# Reshaping an antibody interface on a LuxR family regulator

The target was a LuxR family transcriptional regulator from Catenovulum, possibly a single domain of it: MLKGLQLLTQREKQVVELILKGYSNKKIANILYVSERTIKFHCSNIYAKCEVGNRNQLFSLLSPSVRIVV

The starting binder was an antibody Fv: VH: QVQLQETGGGLVQPGGSMKISCVTSGFFFIVYYMSWVRQSPGKGLEWVAEIQTEARGGTTYYAPSVKGRFTVSRDDSQNMVYLQMNNLRAEDTGIYYCAQFDAYLQYYDYWGQGTTVTVSS VL: DIVLTQTPLTLPVSPGQRATISCRASQSLLYKGKNLLNWYQQKPGQPPKLLVHAASKLESGVPARFSGSGSGTDFTLTIHPVEPEDFATYYCQQVLSIPLTFGGGTKLEIK

Folding the sequences together gives this model.
């Protein structure tokens, strides 16, 4: 699952980092000095490489909650 | 190439303080939990501390033997992990490994070579 | 805390033989259908290296002569046939609950 991250370009990693901070595509576009259409294109490639269908699934993949305190 | 390298170990007196560091490269640091695991001839492998990702709130956990004395931290911009160790005791002596924890699959994938901390008079 | 008891502490074998290493947990490691137990190999002067995760999932690049089995509280690492490069110390680890804990280790030695 996390092996798909090895396929990400540096730009795609920047987009993932900003997604994990909770930023919208519009805000990510402003931060990276590109169009919102360009961010949607990067997101589509990220979802394909990570084998997820959408932003919520990407967040669940990359932010798992696994600690059980017994 | 995945690399983890610990630095900052050495000799310290009981009651003293020391900070060790781990420099990482070759993997997407911000999506991995990072841990410190130590090893000594008398006690084998002992998990010491974990720091989770920013997406998980930067949450930290500690072994009972070090809680209150040790602080783990990370710098995602520099791909660094740190362990601040205060009020050191003889039983803290050992090799300290920095290890990358895959939180999805739940194992330590990559480890550094370790840095030796010796707590002795 | 979950205690992991490994047996034997030292296991002398000859190359070509079967080695069987046991790890017993003080409580079940089964969570949502997954046994949260890992096996690591450590050679002198090196950090541990992952062999098996989820009790039975062999890590990529690990030779097929290694296998993990067991469920709940009783787990086994099997090496067959033992090769000269397999003489090392083996550790089990639970990742069910904090504090994460390791077994005491089993040293595989040439007979």
């Amino acid at each position: 699952m996390l092996k798909g991250l090895q396929l990400l370009t540096q730009r795609e990693k920047q987009v993932v980092e900003l997604i994990l901070k909770g930023y919208s595509n519009k805000k990510i576009a402003n931060i990276l000095y590109v169009s919102e259409r360009t961010i949607k294109f990067h997101c589509s490639n990220i979802y394909a490489k990570c084998e997820v269908g959408n932003r919520n699934q990407l967040f669940s993949l990359l932010s798992p909650s696994v600690r059980i305190v017994v | 190439q995945v690399q983890l390298q610990e630095t900052g170990g050495g000799l310290v007196q009981p009651g003293g303080s020391m900070k060790i560091s781990c420099v990482t490269s070759g993997f997407f640091f911000i999506v991995y939990y990072m841990s410190w695991v130590r090893q000594s001839p008398g006690k084998g492998l002992e998990w010491v501390a974990e720091i989770q990702t920013e997406a998980r709130g930067g949450t930290t956990y500690y072994a009972p033997s070090v809680k209150g004395r040790f602080t783990v931290s990370r710098d995602d911009s520099q791909n660094m992990v740190y362990l601040q160790m205060n009020n050191l005791r003889a039983e803290d002596t050992g090799i300290y490994y920095c290890a990358q924890f895959d939180a999805y699959l739940q194992y330590y994938d990559y480890w550094g070579q370790g840095t030796t901390v010796t707590v002795s008079s | 805390d979950i205690v992991l008891t490994q047996t034997p502490l030292t296991l002398p074998v000859s190359p070509g033989q079967r080695a069987t290493i046991s790890c017993r947990a003080s409580q079940s490691l089964l969570y949502k259908g997954k046994n949260l137990l890992n096996w690591y190999q450590q050679k002198p002067g090196q950090p541990p290296k992952l062999l098996v995760h989820a009790a039975s999932k062999l890590e990529s690049g690990v030779p097929a002569r290694f296998s993990g089995s067991g469920s709940g509280t009783d787990f086994t690492l099997t090496i067959h046939p033992v090769e000269p490069e397999d003489f090392a110390t083996y550790y089990c680890q639970q990742v069910l609950s904090i504090p994460l804990t390791f077994g005491g280790g089993t040293k595989l030695e040439i007979k």

Heavy and light chain residues carry the prefixes H: and L:, while target residues have none. Numbering is sequential along each chain, not by an antibody scheme. All structures and binding effects here came from computation, not experiment.

At the starting site, CDR-H1 lay against helical residues, including L5, K13, V16 and E17. CDR-H3 reached the target's N-terminal M1 and L2. The C-terminal tail, from S63 onward, met CDR-H2, CDR-H3 and the light chain. Each mutant was built on the current lead, the best design so far, and compared with it.

## The heavy-chain loops around the site

The first mutant changed Q to V at position H:106, where glutamine rested against V66. Computed binding went down, and no reliable bound structure emerged. Valine is short and branches near the backbone, so it may have lacked the reach this position needed.

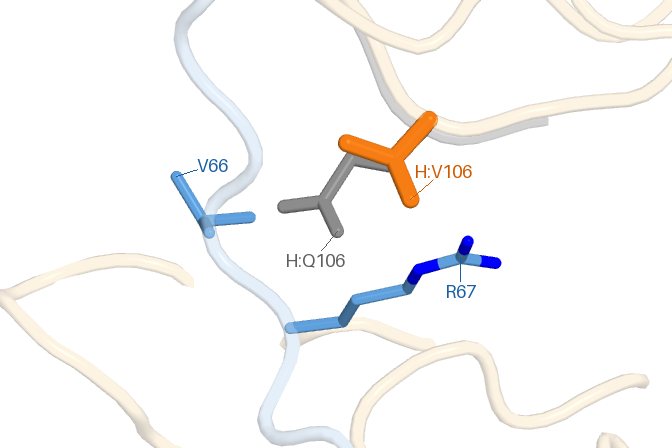
Q to V at H:106 near V66 and R67, with the old side chain gray, the new one orange and target residues blue. Each close-up shows one of several predicted models, with close polar atoms joined by dashes; some don't hold up in repeat predictions, and the text doesn't count them.

The next mutant combined V to W at H:31, Y to M at H:32 and L to F at L:96. The original residues touched L5 and L62, L2, and (faintly) I68, respectively. Computed binding fell sharply, leaving the arrangement uncertain. Tryptophan may have crowded the leucines, though no edit was isolated.

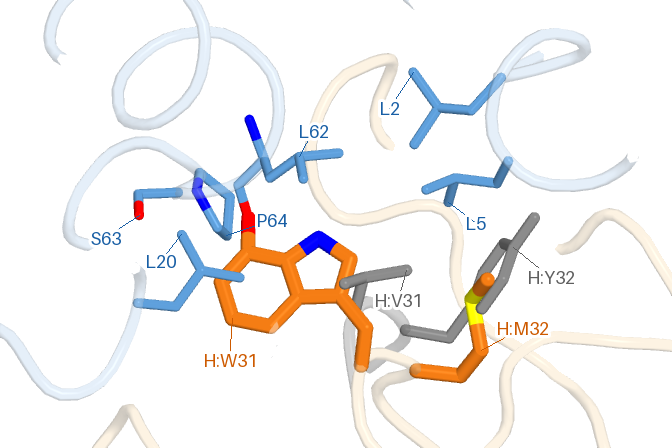
V to W at H:31 and Y to M at H:32, with L2, L5 and L62.

F to S at H:28 came with D to A at H:102. The phenylalanine lay against L5, K13 and V16, while the aspartate grazed L2. The pair was expected to reduce affinity greatly and gave no dependable complex. Serine probably could not cover the nonpolar surface that the ring had occupied.

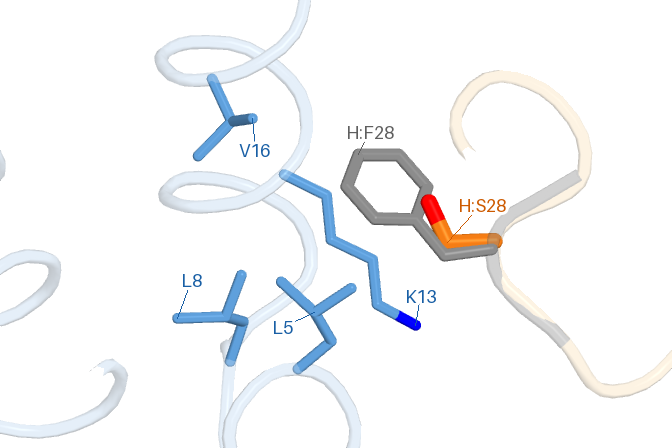
F to S at H:28, overlaid on the earlier pose with L5, L8, K13 and V16.

Another mutant carried V to D at H:31, Y to H at H:33 and R to N at H:56. The valine met L5 and L62, the tyrosine hydrogen-bonded to the P64 backbone, and the arginine lay along S63 and S65. Computed binding dropped steeply, with no trustworthy placement. A charge beside leucines could have been costly, as could shortening either tail contact.

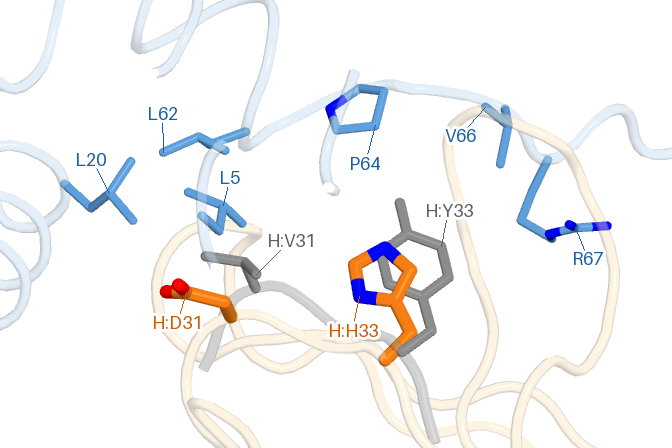
V to D at H:31 and Y to H at H:33, overlaid on the earlier pose with L5, L62 and P64.

G to Y at H:58 was paired with Y to Q at H:104. The glycine had no stable target contact, whereas the tyrosine touched M1, L2 and L61. Computed binding went up, and this mutant became the current lead. H:Q104 kept L2 and L61, while H:Y58 stayed off the target. Elsewhere, H:E54 gained a salt bridge to K21, while H:Y32 lost L2 and L:S97 lost V70. The antibody may have settled differently, but neither edit could be credited alone.

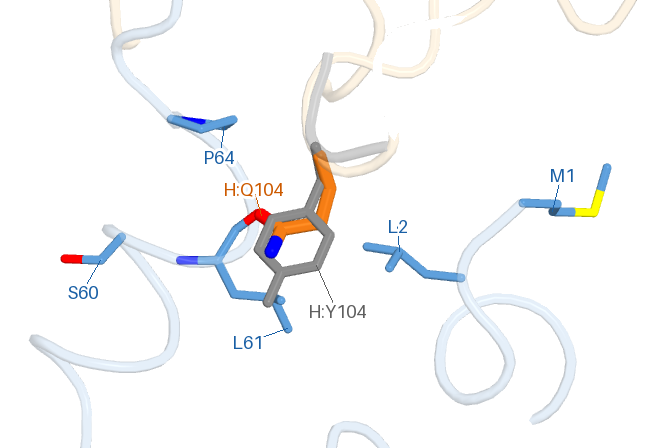
Y to Q at H:104, with M1, L2, L61 and P64.

## The tail around R67

Next came E to D at H:50, D to W at H:109 and L to Y at L:100. The glutamate formed a salt bridge with R67, the aspartate brushed M1, and the leucine rested on R67. These edits were expected to reduce affinity and were dropped. Neither H:D50 nor H:W109 held a steady contact, and L:Y100 only skimmed V66. H:Y61 traded R67 and V69 for I68, L:Y31 picked up R67, and H:R56 lost a hydrogen bond to S65. Aspartate, one carbon shorter than glutamate, plausibly fell short of the arginine.

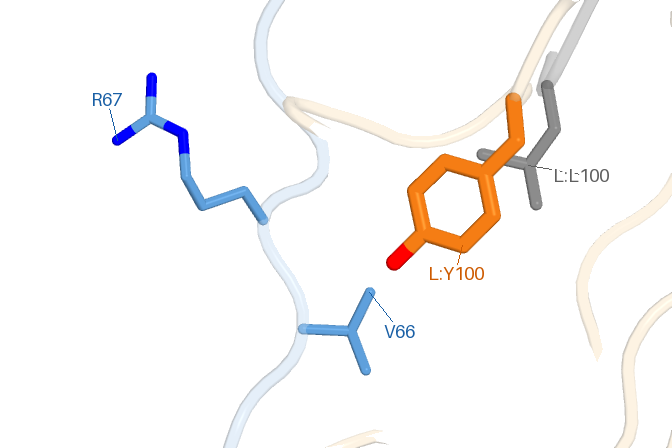
L to Y at L:100, with V66 and R67.

## CDR-H1 and the helical face

A single edit, I to Y at H:30, replaced a side chain that touched E17. Computed binding rose, making this the current lead. Tyrosine kept E17 and also reached L20, while H:F28 exchanged L5 for L8 and E17. The longer, flat side chain probably covered more of the helix, with a hydroxyl suited to its polar edge.

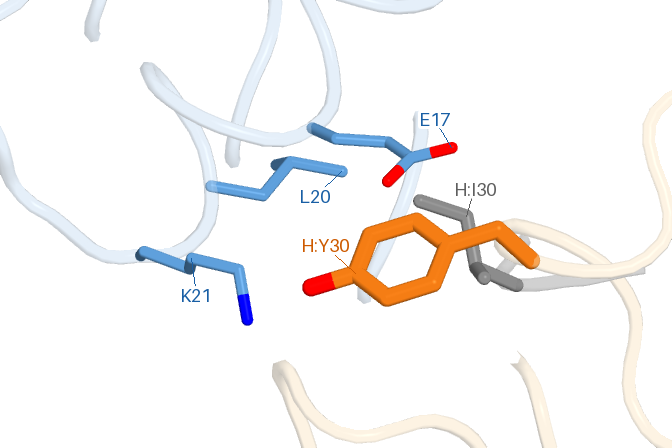
I to Y at H:30, with E17, L20 and K21.

Next door, V to Y at H:31 altered a residue that now only brushed L5, L20 and L62. This was expected to reduce affinity severely, and the bound arrangement became uncertain. Despite its faint contacts, valine apparently occupied a tight space that a ring could not fit.

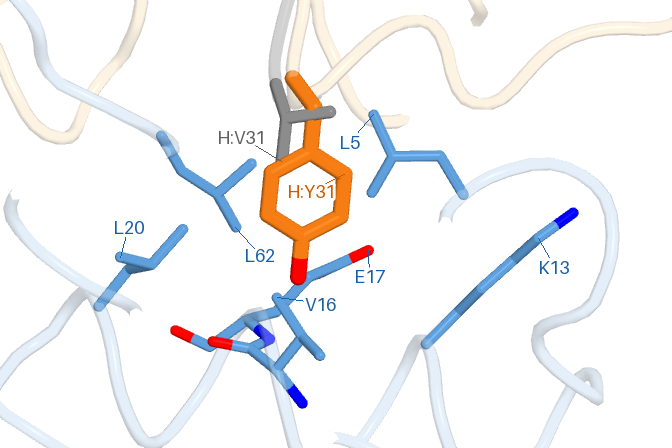
V to Y at H:31, overlaid on the earlier pose with L5, L20 and L62.

F to L at H:28 was combined with a reversal, Y to I at H:30. The phenylalanine covered L8, K13, V16 and E17, and the tyrosine E17 and L20. Computed binding went far down, without a credible complex. Undoing the tyrosine probably contributed, and leucine also offered the helix less surface.

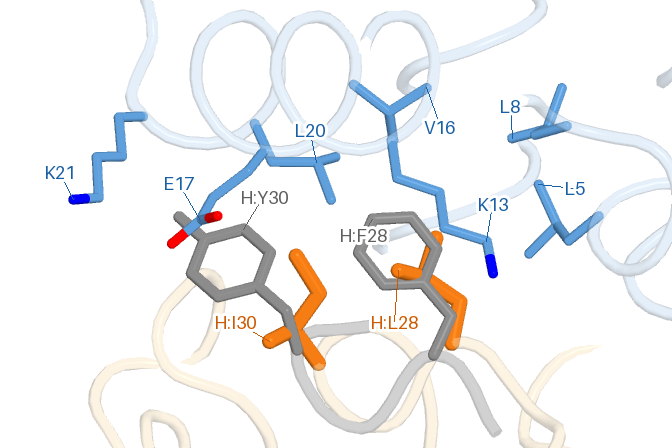
F to L at H:28 and Y to I at H:30, with K13, V16, E17 and L20.

The following mutant had F to Y at H:28, E to Q at H:54 and V to N at L:95. Besides altering the ring on the helix, it changed the salt-bridge partner of K21 and a residue grazing R67. A large fall in computed binding followed, with no secure pose. Neutralizing the glutamate or burying a new hydroxyl could each have been responsible.

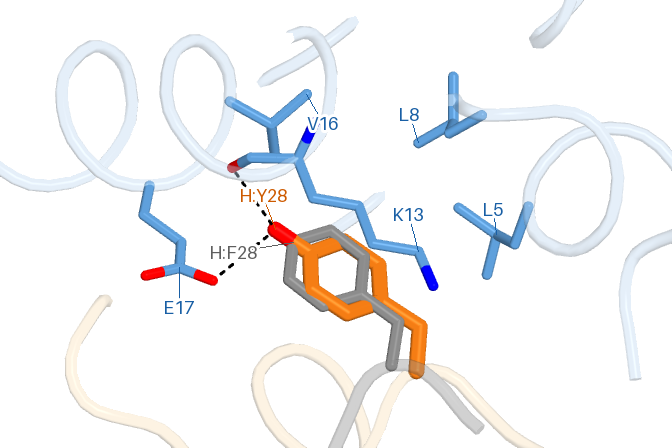
F to Y at H:28, with L8, K13, V16 and E17.

F to W at H:28 was then tested alone, on the same L8, K13, V16 and E17 patch. Computed binding was essentially unchanged, so the current lead stayed. Tryptophan kept those contacts, added L5 and hydrogen-bonded to E17, presumably through its ring NH. H:A55 gained L20, and H:Y32 lost L5. The larger ring evidently fitted, but extra contacts did not guarantee a gain.

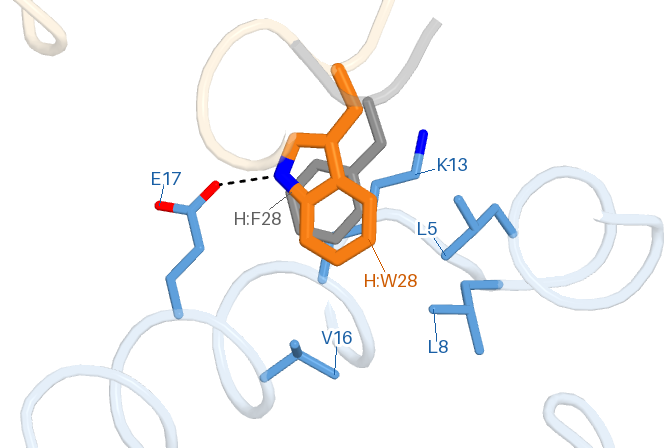
F to W at H:28, with L5, L8, K13, V16 and E17.

## The helical face and the chain ends

One mutant joined F to L at H:28, Q to Y at H:104 and L to A at L:96. Phenylalanine still covered the helical patch, and the leucine touched I68. The glutamine met L2, L61 and P64 and hydrogen-bonded to the L61 backbone. The combination was expected to reduce affinity greatly, and its placement was unresolved. Losing the ring at H:28 or the amide's hydrogen bond were both plausible causes.

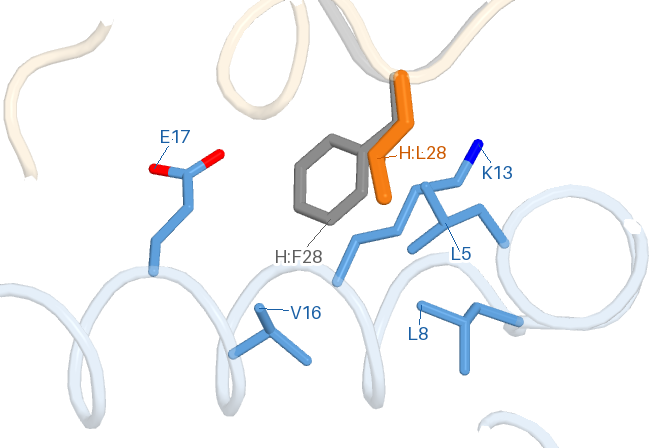
F to L at H:28, overlaid on the earlier pose with L8, K13, V16 and E17.

V to T at H:31, Y to V at H:32 and R to F at H:56 followed. The valine sat lightly among the target's leucines, and the tyrosine touched M1 and L5. The arginine lay along S63 and S65, hydrogen-bonding to the latter. Computed binding plunged, and no convincing complex formed. Phenylalanine could not supply that bond, and threonine brought polarity into nonpolar surroundings, so either may have mattered.

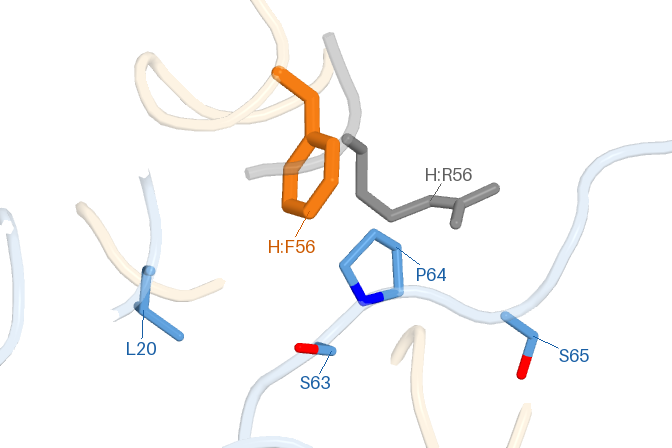
R to F at H:56, with S63, P64 and S65.

F to L at H:28 and Q to Y at H:104 returned, now with S to A at L:97, whose serine touched I68. The heavy-chain edits again replaced the ring on the helix and the amide bonded to L61. Computed binding went down heavily, with the structure in doubt. A similar result with a different light-chain edit pointed toward the shared pair, without separating them.

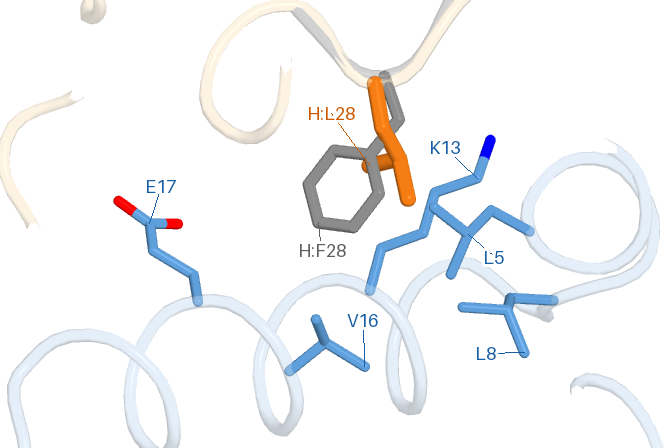
F to L at H:28, with L8, K13, V16 and E17.

Another mutant combined F to W at H:28, Y to S at H:32 and Q to M at H:106. The old residues contacted the helical patch, M1 and L5, and V66, respectively. These edits were expected to enhance affinity greatly, and the mutant became the current lead. H:W28 held the patch and hydrogen-bonded to E17, H:S32 made no steady contact, and H:M106 lay against V66. H:L105 also gained L2. Since tryptophan alone had been neutral, the gain probably required at least one of the other edits. Serine may have freed room near the target's N-terminus, while methionine offered V66 a long, nonpolar partner.

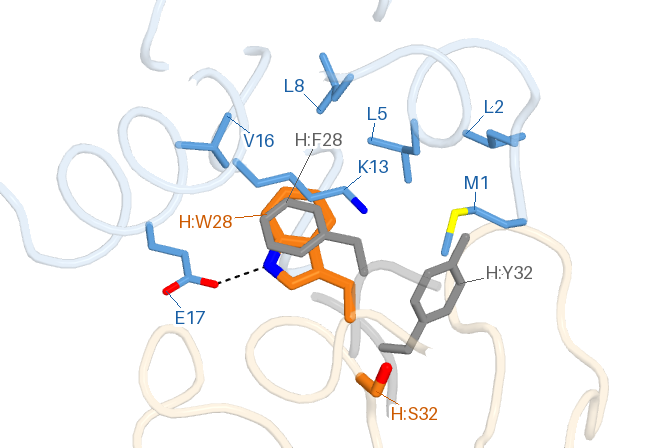
F to W at H:28 and Y to S at H:32, with M1, L5, K13 and E17.

## CDR-H3 between the N-terminus and the tail

Y to R at H:33, D to R at H:102 and V to I at L:95 were made together. The tyrosine touched V66 and bonded to the P64 backbone, the aspartate bonded to the M1 backbone, and the valine grazed R67. Computed binding fell a long way. H:R33 kept only V66, H:R102 brushed L2, and L:I95 brushed I68. R67 lost its salt bridge with H:E50 and its contacts with H:F101 and L:L100. Added positive charge may have repelled it.

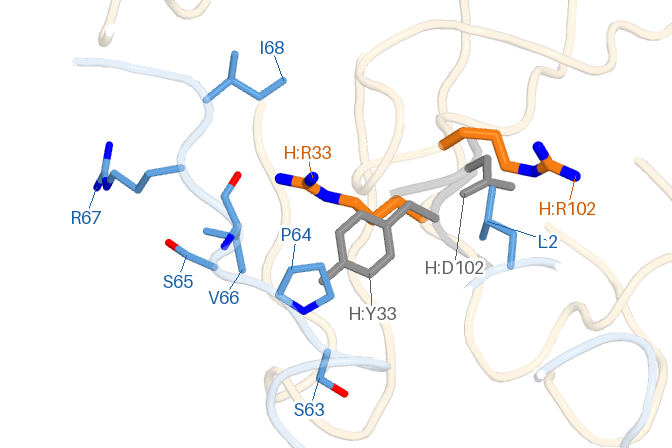
Y to R at H:33 and D to R at H:102, with L2, P64, V66 and R67.

D to I at H:102, on its own, replaced the aspartate hydrogen-bonded to M1. Computed binding held about level, and the edit was not kept. Isoleucine only grazed L2, while H:Q104 gained P64. The hydrogen bond appeared dispensable, suggesting that its loss alone did not explain the preceding result.

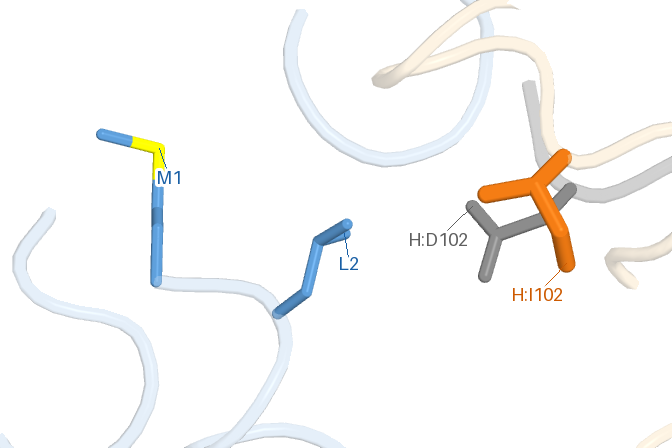
D to I at H:102, with M1 and L2.

Q to D at H:104 accompanied L to F at L:100. The glutamine touched L2 and bonded to the L61 backbone, and the leucine rested on R67. This pair was expected to reduce affinity markedly and yielded no reliable structure. Aspartate lacks glutamine's reach and side-chain hydrogen-bond donor, and phenylalanine may have crowded R67.

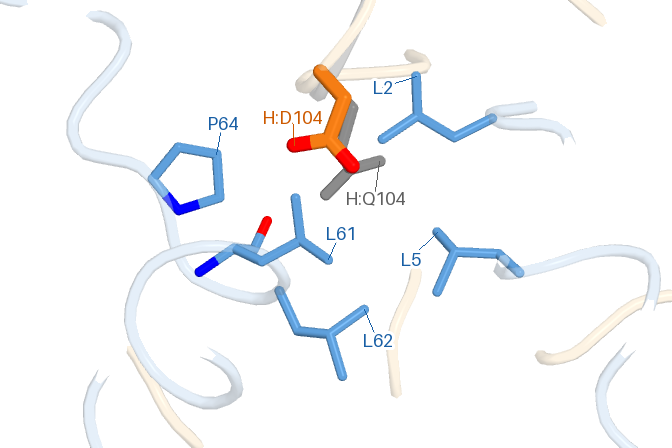
Q to D at H:104, overlaid on the earlier pose with L2, L61 and P64.

## What this target wants from a binder

The best design carried H:W28, H:Y30, H:S32, H:Y58, H:Q104 and H:M106, with an unchanged light chain. Its computed binding was far above the start's, and its interface was confidently predicted.

Its sequence was: VH: QVQLQETGGGLVQPGGSMKISCVTSGFWFYVSYMSWVRQSPGKGLEWVAEIQTEARGYTTYYAPSVKGRFTVSRDDSQNMVYLQMNNLRAEDTGIYYCAQFDAQLMYYDYWGQGTTVTVSS VL: DIVLTQTPLTLPVSPGQRATISCRASQSLLYKGKNLLNWYQQKPGQPPKLLVHAASKLESGVPARFSGSGSGTDFTLTIHPVEPEDFATYYCQQVLSIPLTFGGGTKLEIK

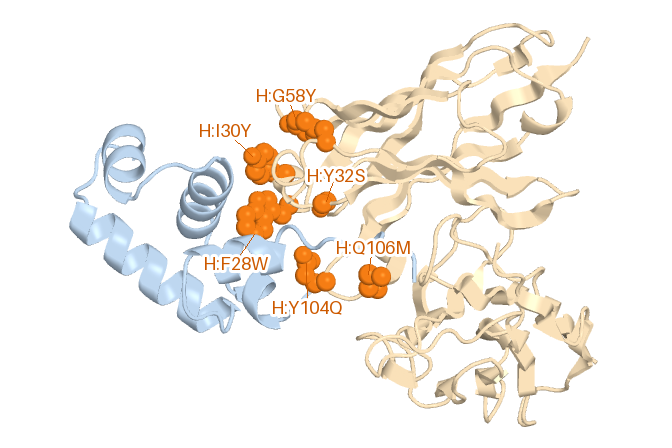
The final complex, with the target pale blue, the binder pale orange and side chains that differ from the start as orange spheres.

On the helical face, the predictions favored aromatic cover: W or F at H:28 over L8, K13, V16 and E17, and Y at H:30 over E17 and L20. Beside them, they favored keeping the small, nonpolar H:V31.

Around the tail, they favored H:E50 paired with R67, surrounded by H:Y61, H:F101, L:I98 and L:L100. H:Y33 bonded to the P64 backbone, and H:R56 lay along S63 and S65. The favored design also had an acid at H:54 for K21, an amide at H:104 for the L61 backbone and a long side chain at H:106 for V66. H:L105 and H:Y107 engaged the N-terminus, where H:102 tolerated either D or I.

The predictions argued against tyrosine at H:31 and valine at H:106. Less certainly, because the edits came in groups, they disfavored nonaromatic residues at H:28, a shorter acid at H:50, aspartate at H:104, rings at L:100 and added positive charge near R67.